A binder for this site on the enamine deaminase RidA from Alphaproteobacteria faces a mixed chemical problem: the largely helical surface interleaves acidic and basic side chains with small and nonpolar ones. All structures and effects described here are predictions, and none rests on a binding measurement.

Target sequence: MTKRAIVPPEFRAAAEQLKMSPAIVSGDHVFLTGVTGSDAQGHMPGDPETQIRNAFEKIGLVLRAGGLTFRSVVEMTTYHVGLRDHFDLFDAIRLECFSEPYPAWTAVEVAGLRREGAIVEIRVIASNDPGG

Starting minibinder, 83 residues: RKIIEYLLEADDPDDARRVVEEAAEEALEEAGGAPVTLIVGISNKPLGLSEDDAEKLAKEIVSEVEDKYPDVKRALVVFNNNR

A model of the two together, with the target as the first chain:
């Protein structure tokens, strides 16, 4: 037995439909799926701040379902459409979620994201140690 | 709007409601009047709730907190079995 899924109730239908896991526990680490800023109804807000906050909120919920917090995150990769237009905003919101020691972070501009209208997709890897 | 997170423990369902309300009050005070998104994980080990009962209780707590505290613009509550 080498992996275990974390599926909060809010993600159950999407996980079944898309055949993917919101998070996978494998050994000492937890791997989360990439998260965009769509709302609970599946609509993509036009407002960049709302998308960024929604994405982090969803990540936070998945982490809590695993008994973890943002302090458990060791690595974050972020994919942006319009990175230079929204980076300062993203950075400010990111700092609301994380504290020292900060996760390793790579941010890149992409030509597009699968979800229409998405300006950001965030993927994190967490330590499976609640003590952080 | 600020994102504030908690990992909480509770001895029974009524205690779960109480500790989340206390967390909401603390988060609002910390935010200094700014709107808050509250993200709460609650250990299910002491409660032993079924997945369905935990989901139902979580939804009830979200509704109660959002109704009682207008400046909690969004509450996200989930029970976990992680030790």

Each variant is made from the template, the best design so far, and succeeds it only if predicted to be better.

The first variant puts glutamate in place of binder Arg1 and tryptophan in place of Ile3. Arg1 forms a salt bridge with target Glu57 and a backbone hydrogen bond to target Arg53; Ile3, on the first strand, rests against the same glutamate. Predicted target engagement is greatly reduced, and no reliable pose emerges. Charge repulsion or the indole's bulk could be responsible.

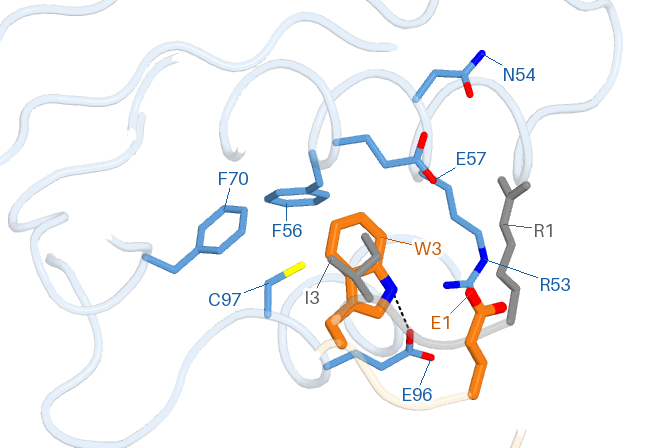
Glutamate in place of Arg1 and tryptophan in place of Ile3 (old side chains gray, new orange), with target residues including Arg53, Glu57 and Phe70 in blue. Only one of the repeated predictions is pictured each time, with dashes for its possible hydrogen bonds; the description keeps to bonds found in a majority of the models.

Next come alanine in place of binder Tyr6, which grazes target Arg64, and valine in place of Leu76, which lies against target Glu57 from the third strand. The pair yields a looser predicted binder, with an uncertain placement. Both side chains shrink, so packing may be lost at the interface or within the binder.

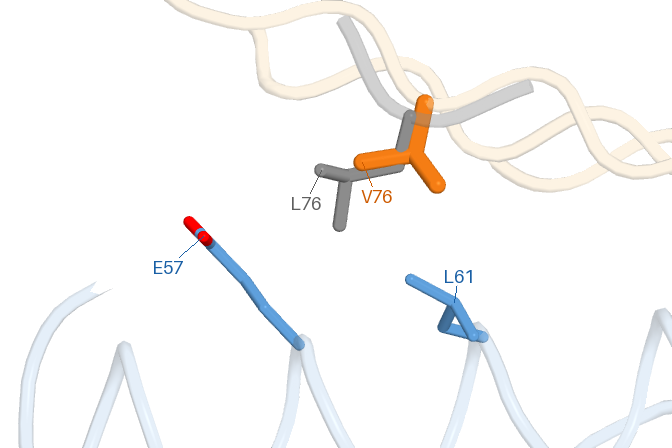
Valine in place of Leu76, with target Glu57 and Leu61.

Histidine in place of binder Ile3 is paired with lysine in place of Thr37. Both original residues touch target Glu57, and Thr37, on the second strand, hydrogen-bonds to it. Introducing these replacements sharply lowers predicted affinity and leaves no dependable pose. Lysine complements the acid's charge but may be too long for the space; the histidine could also contribute.

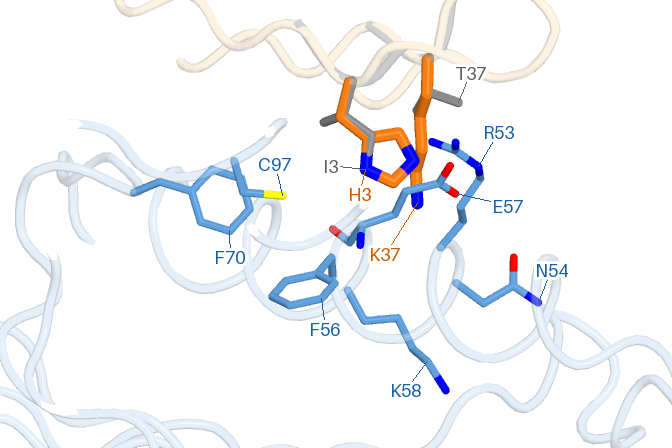
Histidine in place of Ile3 and lysine in place of Thr37, overlaid on the template's pose near target Phe56, Glu57 and Phe70.

Arginine in place of binder Thr37 changes that hydrogen-bonding partner of target Glu57 alone. The modelled hold loosens greatly, and the complex has no trustworthy geometry. A short hydroxyl side chain apparently fits here in a way that a long cation cannot.

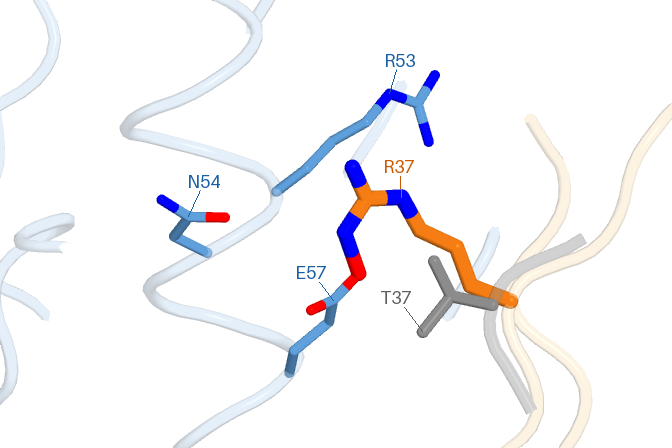
Arginine in place of Thr37, with target Arg53, Asn54 and Glu57.

Lysine in place of binder Thr37 returns, now with tryptophan in place of Glu55. The threonine bonds to target Glu57, while Glu55, on the second helix, touches target Pro9 and pairs with target Arg12. Computed engagement falls far below the template's, with no settled pose. Losing the salt bridge may hurt, but the change at position 37 could suffice.

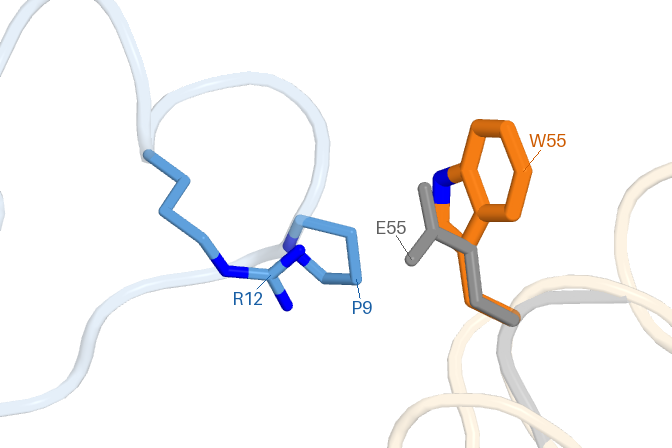
Tryptophan in place of Glu55, overlaid on the template's pose beside target Pro9 and Arg12.

Tyrosine in place of binder Glu51 alters another second-helix residue that forms a salt bridge with target Arg12. This yields a tighter predicted binder, which becomes the template. Tyr51 hydrogen-bonds to the backbone of target Val7 and lies against target Pro9 and Arg12. Binder Asp52 picks up a salt bridge to that arginine, while binder Asn82 loses its hydrogen bond to target Arg4. The ring probably adds packing surface while the neighboring acid preserves charge pairing.

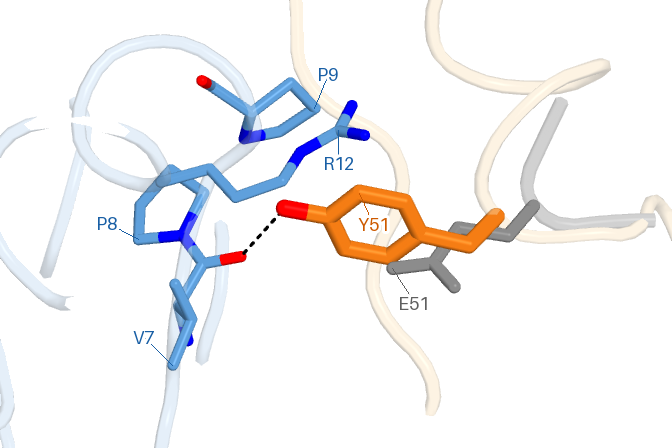
Tyrosine in place of Glu51, with target Val7, Pro8, Pro9 and Arg12.

The next variant has tyrosine in place of binder Thr37, the partner of target Glu57, and tryptophan in place of the terminal Arg83, which brushes target Arg4. Introducing both lowers expected affinity steeply, and the binder cannot be placed reliably. Crowding at position 37 would fit the earlier variants, although the tryptophan's share is unknown.

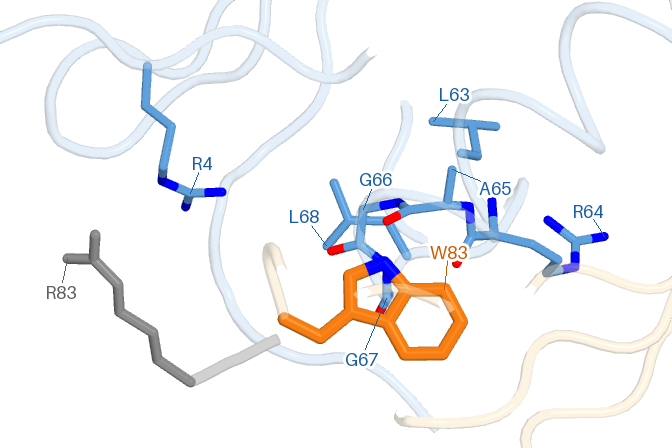
Tryptophan in place of Arg83, overlaid on the template's pose near target Arg4 and Leu63 through Leu68.

On the binder's first strand, methionine goes in place of Ile3 and glutamine in place of Leu7. Ile3 touches target Glu57, and Leu7 covers target Arg64, Gly67, Leu68 and Thr69. With these replacements the predicted hold tightens, and both are carried forward. Met3 reaches target Phe56, Phe70 and Cys97 as well as Glu57, and Gln7 trades packing for a hydrogen bond to target Arg64. Binder Arg1 and Glu5 lose their backbone-mediated hydrogen bonds, and Glu5 its packing against that arginine. Flexible methionine settling into a nonpolar patch plausibly outweighs these losses, though neither replacement is tested alone.

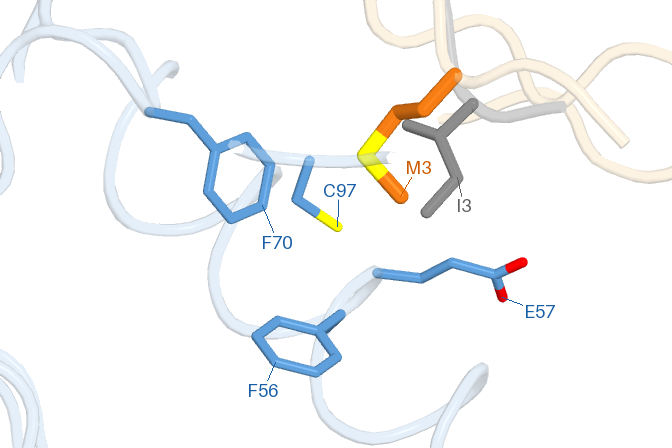
Methionine in place of Ile3, with target Phe56, Glu57, Phe70 and Cys97.

Tryptophan in place of binder Ile39 comes with glutamate in place of Tyr51. Ile39, on the second strand, sits against target Gly60 and Arg64; Tyr51 engages target Val7, Pro9 and Arg12. Modelled engagement is much reduced, with no credible pose. Besides the loss of the tyrosine, an indole may not fit where the target's glycine lets its helix approach closely.

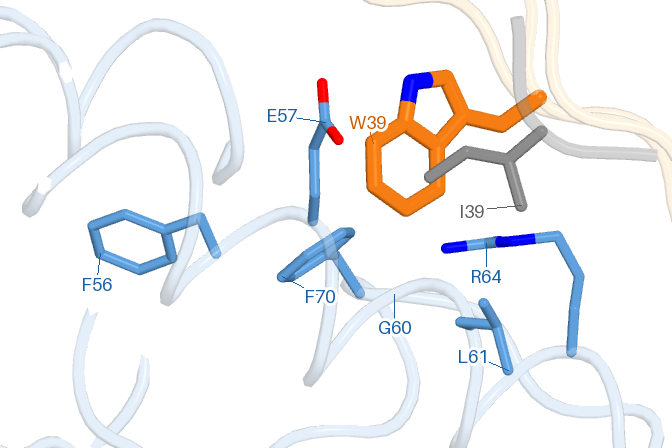
Tryptophan in place of Ile39, with target residues including Gly60, Leu61 and Arg64.

Aspartate goes in place of both binder Glu55, which contacts target Pro9 and Arg12, and Asn81, a loop residue without a lasting target contact. The result is a tighter predicted binder and the new template. Asp55 keeps the same packing and salt bridge, and Asp81 gains no steady partner, so the contacts do not explain the improvement.

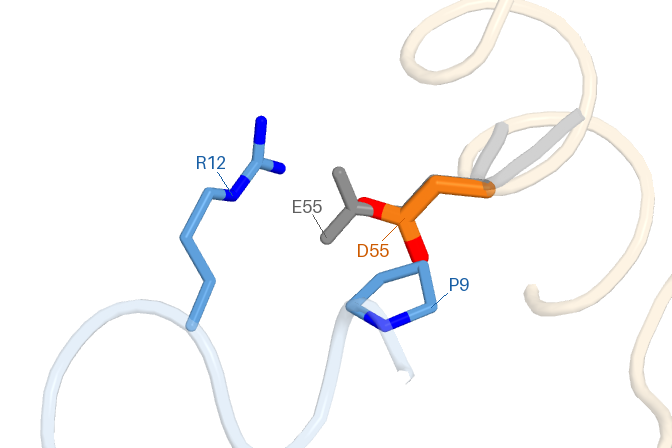
Aspartate in place of Glu55, with target Pro9 and Arg12.

Glutamine in place of binder Val40, which skims target Arg64, is combined with proline in place of Asp55, the partner of target Pro9 and Arg12. Introducing them lowers predicted affinity. Gln40 stays marginal, and Pro55 still meets the target's proline but cannot form the salt bridge. Target Glu57 also loses its links to binder Arg1 and Thr37, although binder Glu5 and Leu76 gain contacts. The lost polar pairings, perhaps with helix strain from proline, may account for the decline.

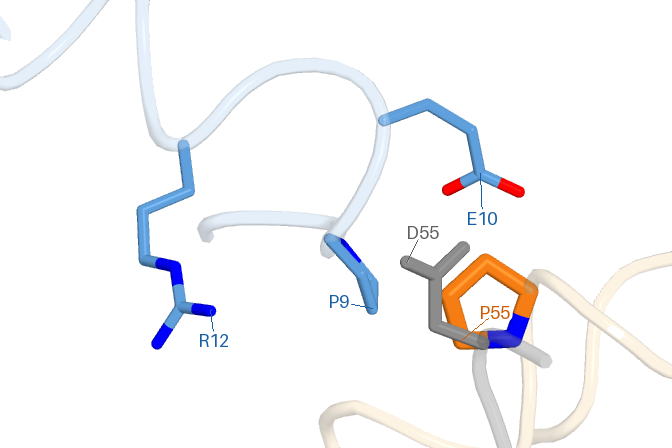
Proline in place of Asp55, with target Pro9, Glu10 and Arg12.

Lysine in place of binder Arg83 changes a residue that now only grazes target Pro130. The computed hold is about unchanged, and the template stays. Lys83 has no persistent target contact, as seems reasonable for a charge-preserving replacement at a peripheral chain end.

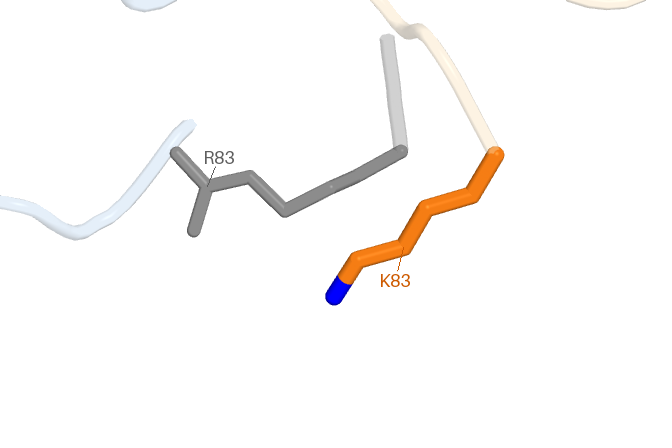
Lysine in place of Arg83, with the template overlaid on the variant's pose and no target residue near enough to draw.

Arginine in place of binder Met3 is joined by isoleucine in place of Val40. Met3 lies among target Phe56, Glu57, Phe70 and Cys97, while Val40 scarcely reaches target Arg64. Predicted engagement drops sharply, and the binding geometry is unresolved. A charge forced into a mostly nonpolar patch is a likely cause, though the isoleucine cannot be excluded.

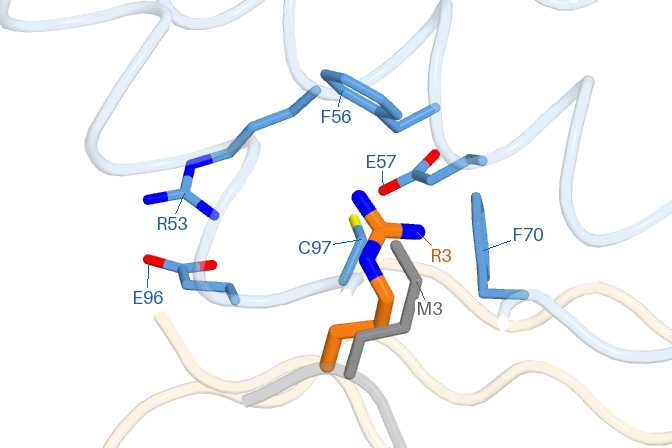
Arginine in place of Met3, with target residues including Phe56, Glu57, Phe70 and Cys97.

Glutamate in place of both binder Tyr51 and Asp55 restores the starting residues there. Both template residues contact target Pro9 and Arg12, and the tyrosine also bonds to target Val7. This yields a looser binder in the prediction. Both glutamates pair with target Arg12, and Glu55 keeps its packing, but the ring's packing and hydrogen bond disappear. That loss is the likeliest reason, given the earlier gain from tyrosine alone.

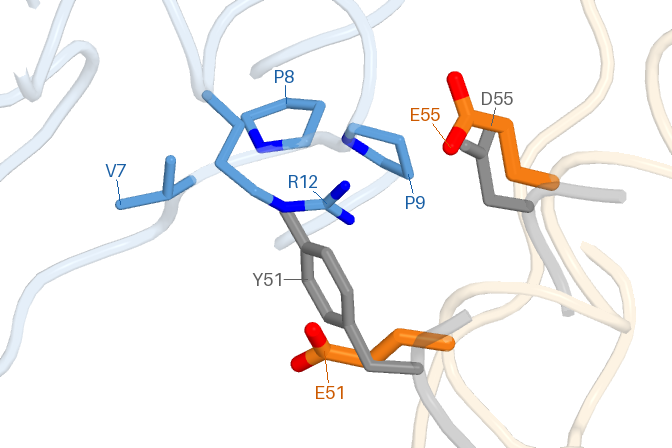
Glutamate in place of Tyr51 and Asp55, with target Val7, Pro8, Pro9 and Arg12.

Lysine in place of binder Ile39 alters only the residue lying over target Gly60 and Arg64. Introducing it greatly lowers modelled affinity, leaving no convincing pose. This close contact probably cannot accommodate a buried positive charge beside an arginine.

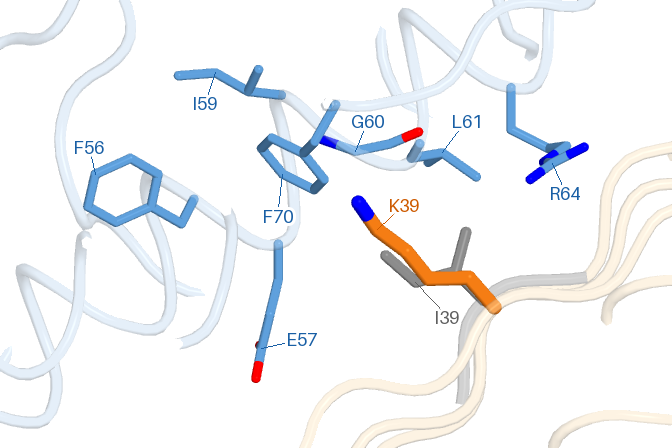
Lysine in place of Ile39, overlaid on the template's pose near target Gly60, Leu61 and Arg64.

Glutamate in place of binder Gly41, a second-strand residue just within reach of target Arg64, accompanies serine in place of Asp52, which pairs with target Arg12. The expected hold loosens greatly, and the binder's position is uncertain. Serine gives up the charge pairing, and a side chain at position 41 may crowd the fold; either could matter.

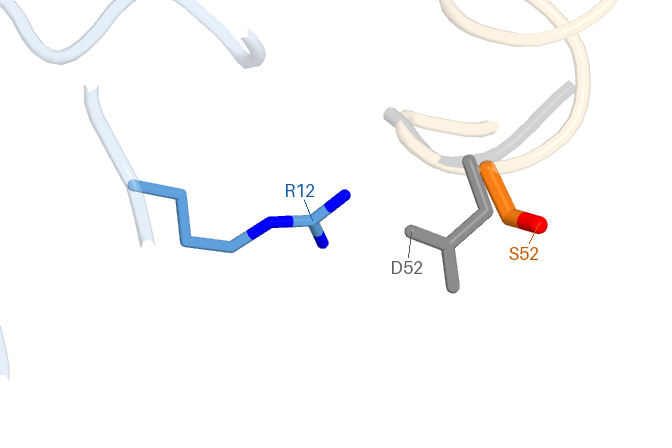
Serine in place of Asp52, overlaid on the template's pose beside target Arg12.

The best design overall carries Met3, Gln7, Tyr51, Asp55 and Asp81. It is predicted to bind far better than the starting design, with a confidently modelled interface.

Final sequence: RKMIEYQLEADDPDDARRVVEEAAEEALEEAGGAPVTLIVGISNKPLGLSYDDADKLAKEIVSEVEDKYPDVKRALVVFNDNR

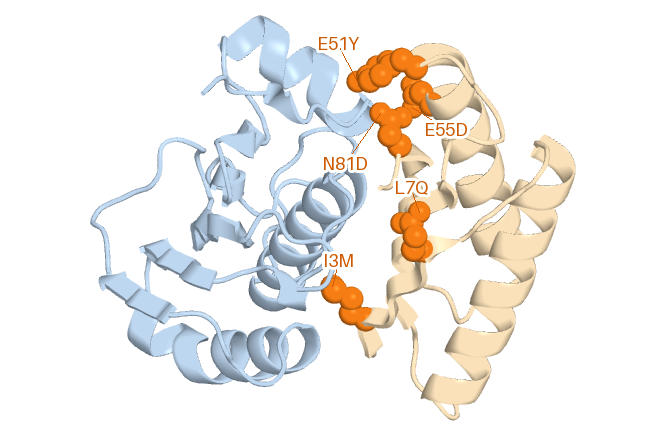
The final complex, with the target pale blue, the binder pale orange and the side chains that differ from the start as orange spheres.

The predictions favor a binder sheet fitted closely against the target helix bearing Glu57, Gly60 and Arg64. On the binder, this means a small hydrogen-bonding threonine at position 37 and aliphatic residues at 39 and probably 76. Binder Arg1 and Arg74 supply salt bridges to target Glu57, while binder Glu5, Val78 and Asn80 engage target Arg64; of these, only Arg1 is ever varied. Methionine at binder position 3, reaching the target's Phe56 and Phe70, is favored together with a hydrogen-bonding glutamine at 7.

Around target Pro9 and Arg12, the predictions favor tyrosine at binder position 51, the only gain shown in isolation, supported by acids at 52 and 55. They disfavor long or bulky side chains at 37 and lysine at 39. On the weaker evidence of paired replacements, they also disfavor tryptophan at 39, arginine or aromatic rings at 3, and removal of the acids that face target Arg12.